# Shaping an antibody against a Photobacterium LprI family protein

The starting design is an antibody Fv that sits across the helices of a lysozyme inhibitor LprI family protein from Photobacterium.

Target: MTSTDHLTQTEMNQMASDSYNRSLSKMNEIYSQLMNKLDNDQTEAYGSAQSKWIEYIEAHARSVANMYKGGSIYPLIYYSELETLVFERTARLQSELDELENIGLP

Starting design: VH: QVQLVQSGAEVKKPGSSVKVSCKASGGSSSIPALSWVRQAPGQGLEWMGGILPIYDFANYAQKFQGRVTITADESTSTAYMELSSLRSEDTAVYYCARGLLSFSTFFSSIFRNFDIWGQGTTVTVSS VL: QSALTQPASVSASPGQSITISCTGTSSDVRYAYPVSWYQQHPGKAPKLLIFDTDERPSGVSHRFSGSKSGNTASLTISGLQAEDEADYYCASYAGSGRAVFGTGTKVTVL

This is the structural model for those sequences.
């Protein structure tokens, strides 16, 4: 899967899935940095929020992709919507990390 | 080297339809994503819609929903954009553009990173 | 609506640097995506200058660079030259397989 010259639906769906996983990894890096700056009570609250957020994005992405249920495009739409939500969450987490770094300096 | 070659200029009356073609040539790869973008005189770029030909999947900007139809014929490497119920405000240059796809980029880049553009097709709507 | 806001015009003398902003609204969380930038000379099709916020396609001068901070993406043109006089557009993903362009910026070289 190193060339785009002969793409199939299966290959495009896999590219969408792989791209989502890369975006998730980038989000998790920022999430880990944020968690490292929190006390135990804050860590527990953020962990709960992140867990609920994961459940939310899976449900939301299914609701969007459901218009194409049973079709070969369903996985592409599903992972594209997940990637979208991860970009949004990553920007939010980065903003919160920046805020903590500004406040937490001496 | 892939090129996108569009059909020639059109002069249309209000209420009619126009169908613009966009043929991919000079390359060895299929076009995984193709978009249509218009530009009215003195105005900015406006995304109209796009197609993923291998899925026969098209999606449109809300402004054009119901008036635009985008299709592709993979056997001829040609995409089409048809705009109906033409008005004078539809006078514009219409471009097709290929979405960039690479293993090193985010997948959504095919919907926003247009690396190859057609030459444009002028559509004039006048009575 | 999903327009990305750009300044209508920017001007500078040859050799100077300019920066063009591209901003989504605070309610447009989808603006968090990587952006692309296009150059368009009069009568010509747009040309991709920057993709994924800060990547240059092969053949694009290193005088063009991109960056992003918060809800604002920026295109910087350093060492401004006469041929840089053109219109510039940003673009981003608008969700559900859709795209959106910025309002456009006319660059004038004085």
């Amino acid at each position: 899967m190193t060339s785009t010259d002969h793409l199939t639906q299966t290959e495009m769906n896999q590219m969408a899935s792989d791209s989502y996983n890369r975006s998730l990894s980038k989000m998790n890096e920022i999430y880990s940095q944020l968690m490292n700056k929190l006390d135990n009570d804050q860590t527990e609250a953020y962990g709960s929020a992140q867990s609920k957020w994961i459940e939310y994005i899976e449900a939301h992405a299914r609701s969007v992709a459901n218009m194409y249920k049973g079709g070969s495009i369903y996985p592409l739409i599903y992972y594209s919507e997940l990637e979208t939500l991860v970009f949004e969450r990553t920007a939010r987490l980065q903003s919160e990390l920046d805020e903590l770094e500004n406040i937490g300096l001496p | 080297q892939v090129q996108l070659v569009q059909s020639g200029a059109e002069v249309k009356k209000p209420g009619s339809s126009v169908k613009v073609s966009c043929k991919a040539s000079g390359g060895s790869s299929s076009i995984p994503a193709l978009s249509w973008v218009r530009q009215a005189p003195g105005q900015g770029l406006e995304w109209m819609g796009g197609i993923l030909p291998i899925y026969d999947f098209a999606n449109y900007a809300q402004k054009f929903q119901g008036r635009v139809t985008i299709t592709a014929d993979e056997s001829t490497s040609t995409a089409y954009m048809e705009l109906s119920s033409l008005r004078s405000e539809d006078t514009a240059v219409y471009y097709c553009a290929r979405g960039l796809l690479s293993f090193s980029t985010f997948f959504s880049s095919i919907f926003r990173n247009f690396d190859i553009w057609g030459q444009g097709t002028t559509v004039t709507v006048s009575s | 609506q999903s327009a990305l806001t750009q300044p209508a015009s920017v001007s500078a003398s040859p050799g100077q640097s300019i920066t063009i902003s591209c901003t989504g609204t605070s309610s447009d969380v989808r603006y968090a995506y990587p952006v692309s930038w296009y150059q368009q000379h009069p009568g010509k099709a747009p040309k991709l200058l920057i993709f994924d916020t800060d990547e240059r396609p092969s053949g694009v001068s290193h005088r063009f660079s991109g960056s992003k901070s918060g809800n604002t993406a920026s295109l910087t043109i350093s060492g401004l030259q006469a041929e840089d006089e053109a219109d510039y557009y940003c673009a981003s993903y608008a969700g559900s397989g859709r795209a959106v362009f910025g309002t456009g910026t006319k660059v004038t070289v004085l």

Numbering runs sequentially along each chain. Antibody residues are marked heavy or light, and all others are the target's. Heavy CDR-H2 and CDR-H3 cover Met12, Met15 and Leu76, while light CDR-L1 meets Thr84 and Phe87.

Every structure and change in binding here is computed, not measured. Each step modifies the template, the best design so far.

## Step 1: isoleucine in place of heavy Tyr55, serine in place of heavy Phe107, glycine in place of light Tyr33

Heavy Tyr55 hydrogen-bonds to Gln9 and Asn13, heavy Phe107 covers Met12, Met15, Ala16 and Leu76, and light Tyr33 meets Thr84 and Phe87. Would this variant hurt the antibody's grip?

Result: Yes, predicted binding weakens greatly. No reliable pose emerges, plausibly because so much aromatic surface disappears.

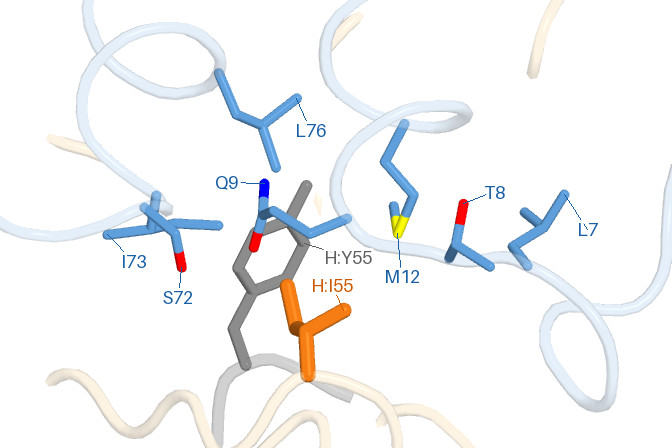
Isoleucine (new, orange) in place of heavy Tyr55 (old, gray), with target Gln9, Met12 and Leu76 (blue). These views use one predicted model apiece and draw its polar contacts as dashes; a bond that most other predictions lack is treated as absent in the text.

## Step 2: arginine in place of heavy Ser29, leucine in place of heavy Tyr55 and heavy Phe106

Heavy Ser29 has no steady partner, heavy Tyr55 also touches Ile73 and Leu76, and heavy Phe106 meets Glu83 and Phe87. Is binding enhanced?

Result: No, it is predicted to be sharply diminished. The pose is uncertain, though leucine cannot supply tyrosine's side-chain hydrogen bonding.

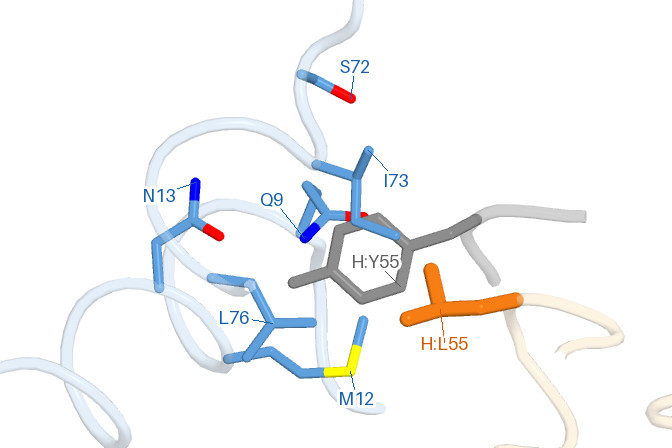
Leucine in place of heavy Tyr55, with Gln9, Asn13 and Ile73.

## Step 3: arginine in place of heavy Phe103, serine in place of heavy Thr105, tryptophan in place of light Arg30

Heavy Phe103 rests against Thr2, Thr4 and Met15, heavy Thr105 grazes Ser19 and Arg22, and light Arg30 touches Thr84. Does this variant at least match the template?

Result: No, the prediction falls far short. Without a dependable pose, contacts cannot explain why.

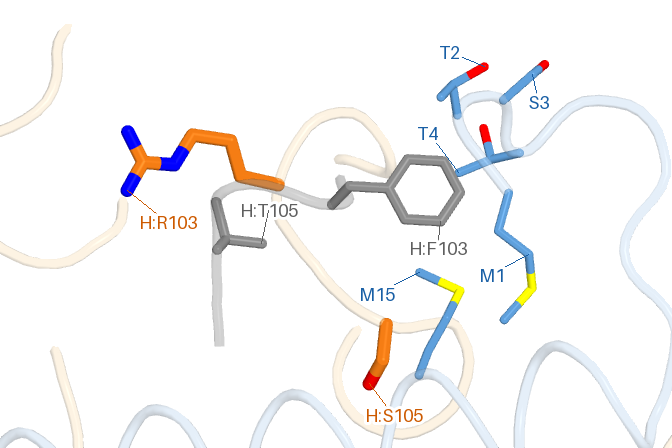
Arginine and serine in place of heavy Phe103 and Thr105, overlaid on the template's pose, with Thr2 and Met15.

## Step 4: methionine in place of heavy Tyr55, asparagine in place of heavy Leu101, glycine in place of light Val29

Heavy Tyr55 spans Gln9 to Leu76, heavy Leu101 contacts Thr4 and Met15, and light Val29 touches Glu88. Is binding preserved?

Result: No, predicted binding drops steeply, with no trustworthy pose. Heavy Tyr55 looks important, although its replacements always come with other substitutions.

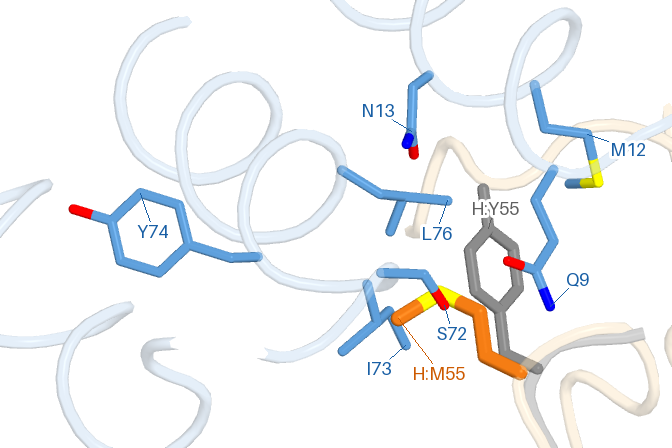
Methionine in place of heavy Tyr55, overlaid on the template's pose, with Gln9, Met12 and Ile73.

## Step 5: leucine in place of light Tyr33

Light Tyr33 lies against Thr84 and Phe87. Would leucine hurt the grip?

Result: No, it improves predicted binding, and this becomes the template. Leucine keeps the same partners, so contacts leave the gain unexplained, but nonpolar bulk apparently suffices here.

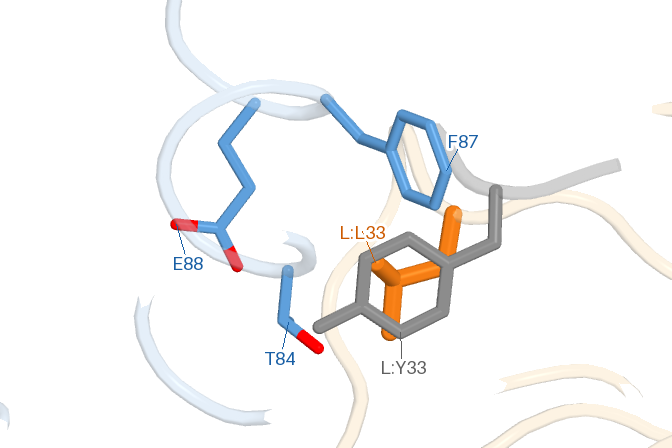
Leucine in place of light Tyr33, with Thr84 and Phe87.

## Step 6: tryptophan in place of light Arg30

In this template, light Arg30 touches Thr84 and forms a salt bridge with Glu81. Does tryptophan enhance binding?

Result: No, predicted binding is greatly diminished. Tryptophan only brushes Leu85 and Glu88, and heavy CDR-H3 loses Thr2 and Ser23. Losing the charge pair probably contributes.

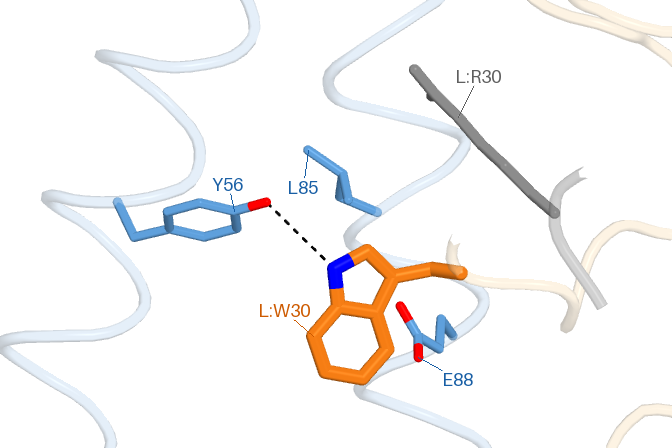
Tryptophan in place of light Arg30, with the template overlaid on the new pose, beside Leu85 and Glu88.

## Step 7: asparagine in place of heavy Ser30, tyrosine in place of light Leu33, leucine in place of light Gly97

Light Leu33 contacts Thr84 and Phe87, while the other two lack steady partners. Does this variant clear the template's bar?

Result: Yes, it surpasses it in prediction, and all three substitutions carry forward. Heavy Asn30 hydrogen-bonds to the Asp5 backbone, light Tyr33 hydrogen-bonds to Thr84, and light Leu97 reaches hydrophobic Leu76 and Ile77. These additions seem to outweigh losses elsewhere, including heavy Ser108's bond to Glu83, though none earns individual credit.

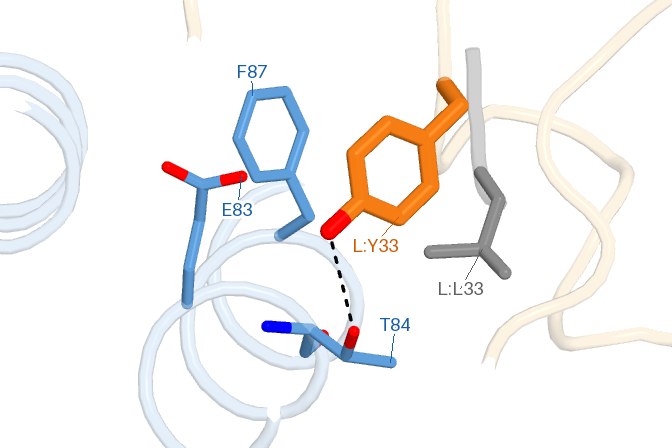
Tyrosine in place of light Leu33, with Thr84 and Phe87.

## Step 8: leucine in place of heavy Phe103, serine in place of heavy Thr105 and heavy Phe106

Heavy Phe103 touches Thr2 and Met15 and, like heavy Thr105, bonds to Arg22 through its backbone. Heavy Phe106 now spans Arg22, Ser23, Lys26, Glu83 and Phe87. Is binding preserved?

Result: No, predicted binding is reduced. Heavy Ser105 retains its bond, but heavy Leu103 keeps only Met15. Heavy Ser106 hydrogen-bonds to Glu83, probably poor compensation for the ring's broad coverage.

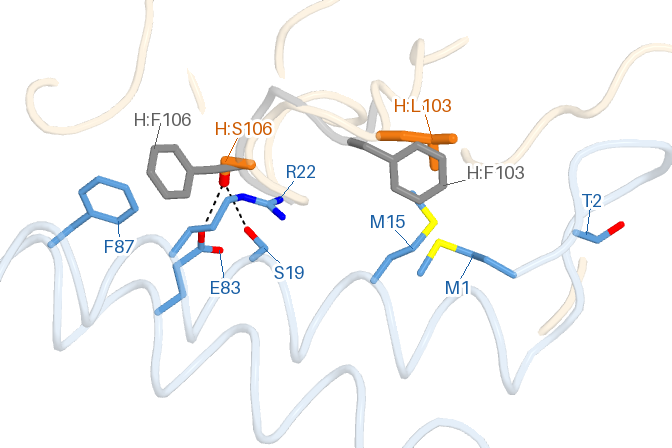
Serine and leucine in place of heavy Phe106 and Phe103, with Met15, Arg22 and Glu83.

## Step 9: lysine in place of heavy Phe103, threonine in place of heavy Phe106, asparagine in place of light Asp28

The phenylalanines cover Met15 and the surface around Arg22 and Phe87, while light Asp28 has no steady contact. Would the grip suffer?

Result: Yes, predicted binding weakens. Heavy Lys103 keeps only the backbone bond to Arg22, heavy Thr106 keeps only Phe87, and light Asn28 stays unengaged. Lost hydrophobic packing is the likely cost.

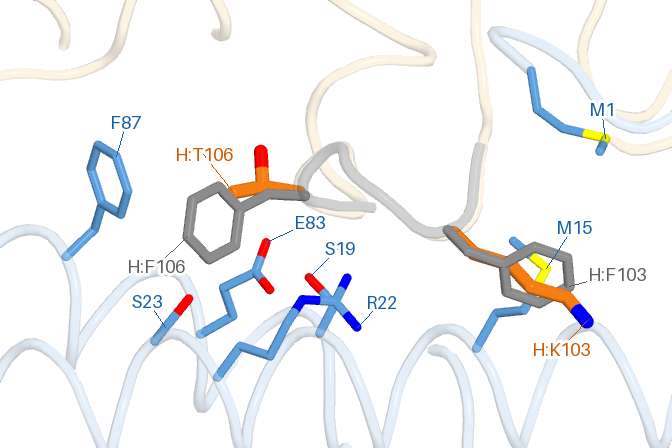
Threonine and lysine in place of heavy Phe106 and Phe103, with Met15, Arg22 and Phe87.

## Step 10: valine in place of heavy Phe107, glutamate in place of light Ala32, phenylalanine in place of light Leu97

Heavy Phe107 covers Met12, Met15, Ala16 and Leu76, light Ala32 touches Phe87, and light Leu97 meets Leu76 and Ile77. Is binding enhanced?

Result: No, it is severely diminished in prediction. Light Phe97 adds Ser80, but light Glu32 trades Phe87 for Ala91. Heavy Val107 touches only Leu76 and Ser80, and is probably too short to reach the methionines.

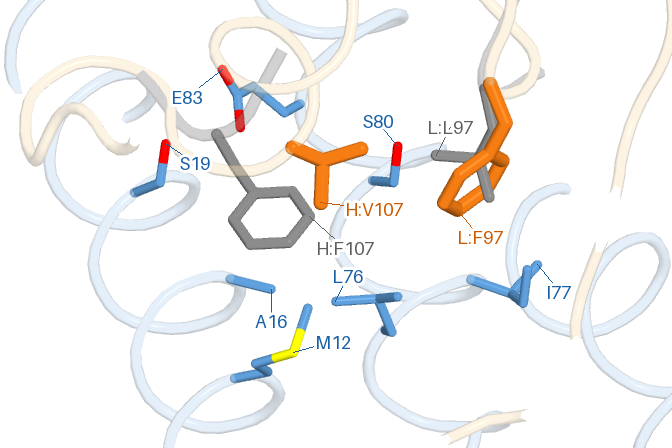
Valine in place of heavy Phe107 and phenylalanine in place of light Leu97, with Met12, Leu76 and Ile77.

## Step 11: aspartate in place of heavy Thr105, asparagine in place of heavy Ser108 and light Asp28

Heavy Thr105's backbone bonds to Arg22, heavy Ser108 grazes Glu83, and light Asp28 is unengaged. Is this variant at least the template's equal?

Result: No, predicted binding falls far short. Heavy Asp105 loses Arg22 despite their opposite charges, and neither asparagine gains a firm contact. Heavy Phe106 leaves Arg22 and Ser23 for the methionines, suggesting a rearranged loop.

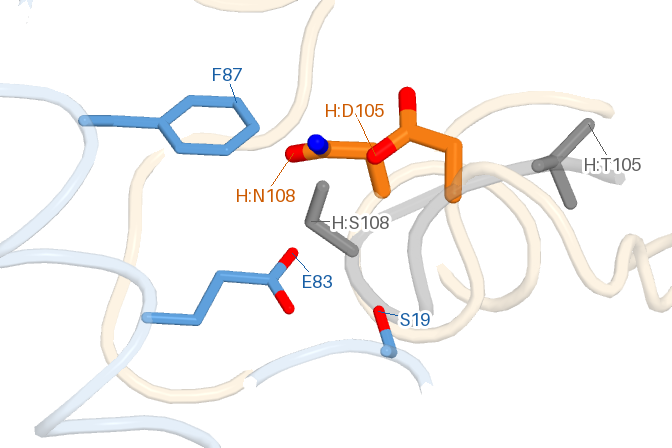
Aspartate and asparagine in place of heavy Thr105 and Ser108, with Ser19 and Glu83.

## Step 12: aspartate in place of heavy Ser28, lysine in place of heavy Ser108, valine in place of light Pro34

Heavy Ser28 hydrogen-bonds to the Asp5 backbone, heavy Ser108 skims Glu83, and light Pro34 skims Phe87. Is binding preserved?

Result: No, it is predicted to fall sharply. Heavy Lys108 bonds to Ser80 and Thr84, and light Val34 meets Phe87, but the pose shifts. Heavy Asp28 sits beside Asp5, where like charges probably repel.

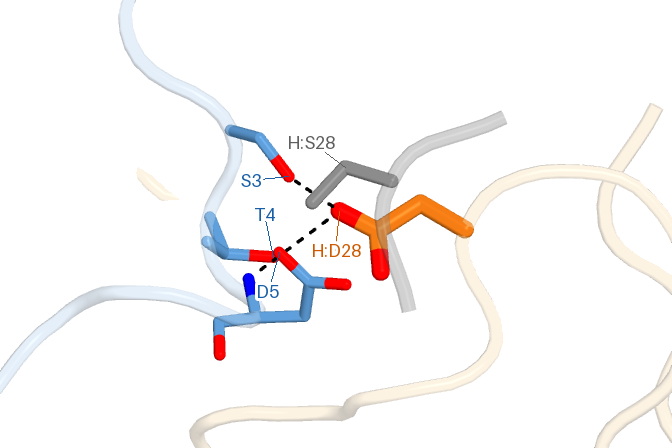
Aspartate in place of heavy Ser28, with Thr4 and Asp5.

## Step 13: proline in place of heavy Asn30, phenylalanine in place of heavy Pro32, serine in place of light Ala32

Heavy Asn30 bonds to Asp5, heavy Pro32 touches Met12, and light Ala32 touches Phe87. Would these hurt the grip?

Result: Yes, predicted binding weakens. Heavy Phe32 adds Thr4 and Leu7, and light Ser32 keeps Phe87. Heavy Pro30, however, cannot donate a hydrogen bond to Asp5, which may explain the decline.

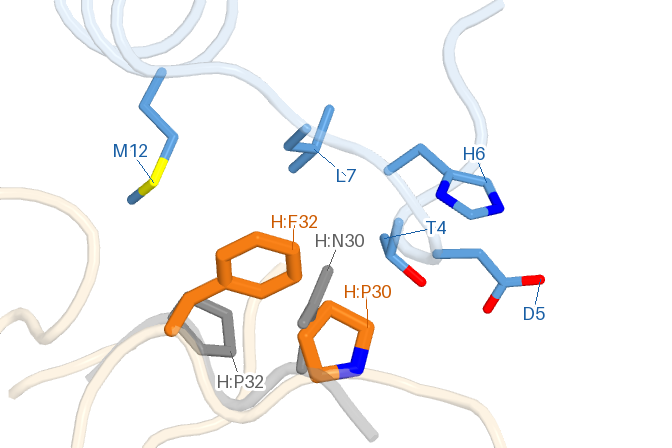
Phenylalanine and proline in place of heavy Pro32 and Asn30, with Asp5, Leu7 and Met12.

## Step 14: aspartate in place of heavy Phe106, asparagine in place of light Asp28, phenylalanine in place of light Tyr31

Heavy Phe106 stretches from Arg22 to Phe87, light Asp28 lacks a steady partner, and light Tyr31 touches Ala91. Is binding enhanced?

Result: No, predicted binding is diminished. Heavy Asp106 merely brushes Ser19, neither new light residue engages, and the backbone bonds to Arg22 vanish. Charge seems a poor replacement for the ring, even near Arg22 and Lys26.

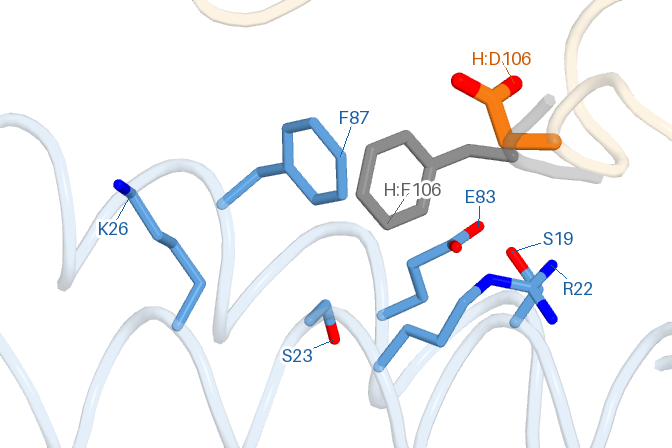
Aspartate in place of heavy Phe106, with Ser19, Arg22 and Lys26.

## Step 15: asparagine in place of heavy Arg112

Heavy Arg112 makes no steady target contact. Does asparagine clear the bar?

Result: No, the prediction falls short. Asparagine is also unengaged, yet heavy Phe106 gains Met12, Met15 and Ala16, while heavy Thr105 loses Arg22. The arginine may help shape CDR-H3.

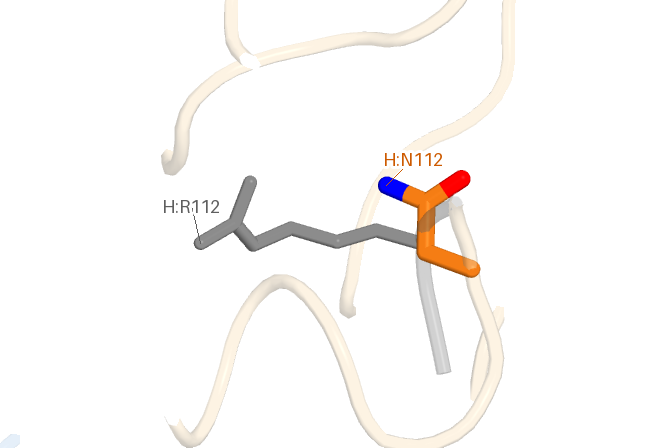
Asparagine in place of heavy Arg112, with the template overlaid on the new pose and no target residue nearby.

## What this target wants

The best design comes from step 7, with a confidently modelled interface and far better predicted binding than the start. Since light Tyr33 is restored, only heavy Asn30 and light Leu97 differ.

Final design: VH: QVQLVQSGAEVKKPGSSVKVSCKASGGSSNIPALSWVRQAPGQGLEWMGGILPIYDFANYAQKFQGRVTITADESTSTAYMELSSLRSEDTAVYYCARGLLSFSTFFSSIFRNFDIWGQGTTVTVSS VL: QSALTQPASVSASPGQSITISCTGTSSDVRYAYPVSWYQQHPGKAPKLLIFDTDERPSGVSHRFSGSKSGNTASLTISGLQAEDEADYYCASYAGSLRAVFGTGTKVTVL

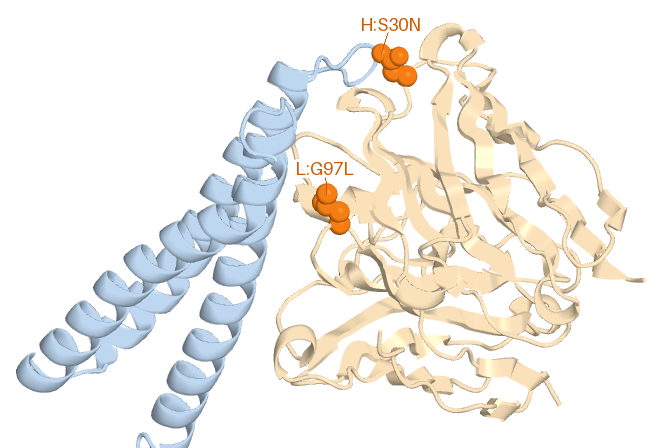
The final complex, target pale blue and antibody pale orange, with changed side chains as orange spheres.

The predictions favor an aromatic core: heavy Tyr55 hydrogen-bonding to Gln9 and Asn13, heavy Phe103 and Phe107 over Met15, and heavy Phe106 between Arg22 and Phe87. Around it, they favor neutral hydrogen-bond donors at heavy 28 and 30 facing Asp5, leucine at light 97 against Leu76 and Ile77, and leucine or tyrosine at light 33 against Phe87.

They disfavor shrinking or charging the core rings and placing an acid beside Asp5, although that evidence comes from combined substitutions. Single substitutions argue for keeping light Arg30 and heavy Arg112, even though neither steadily contacts the target in the final model.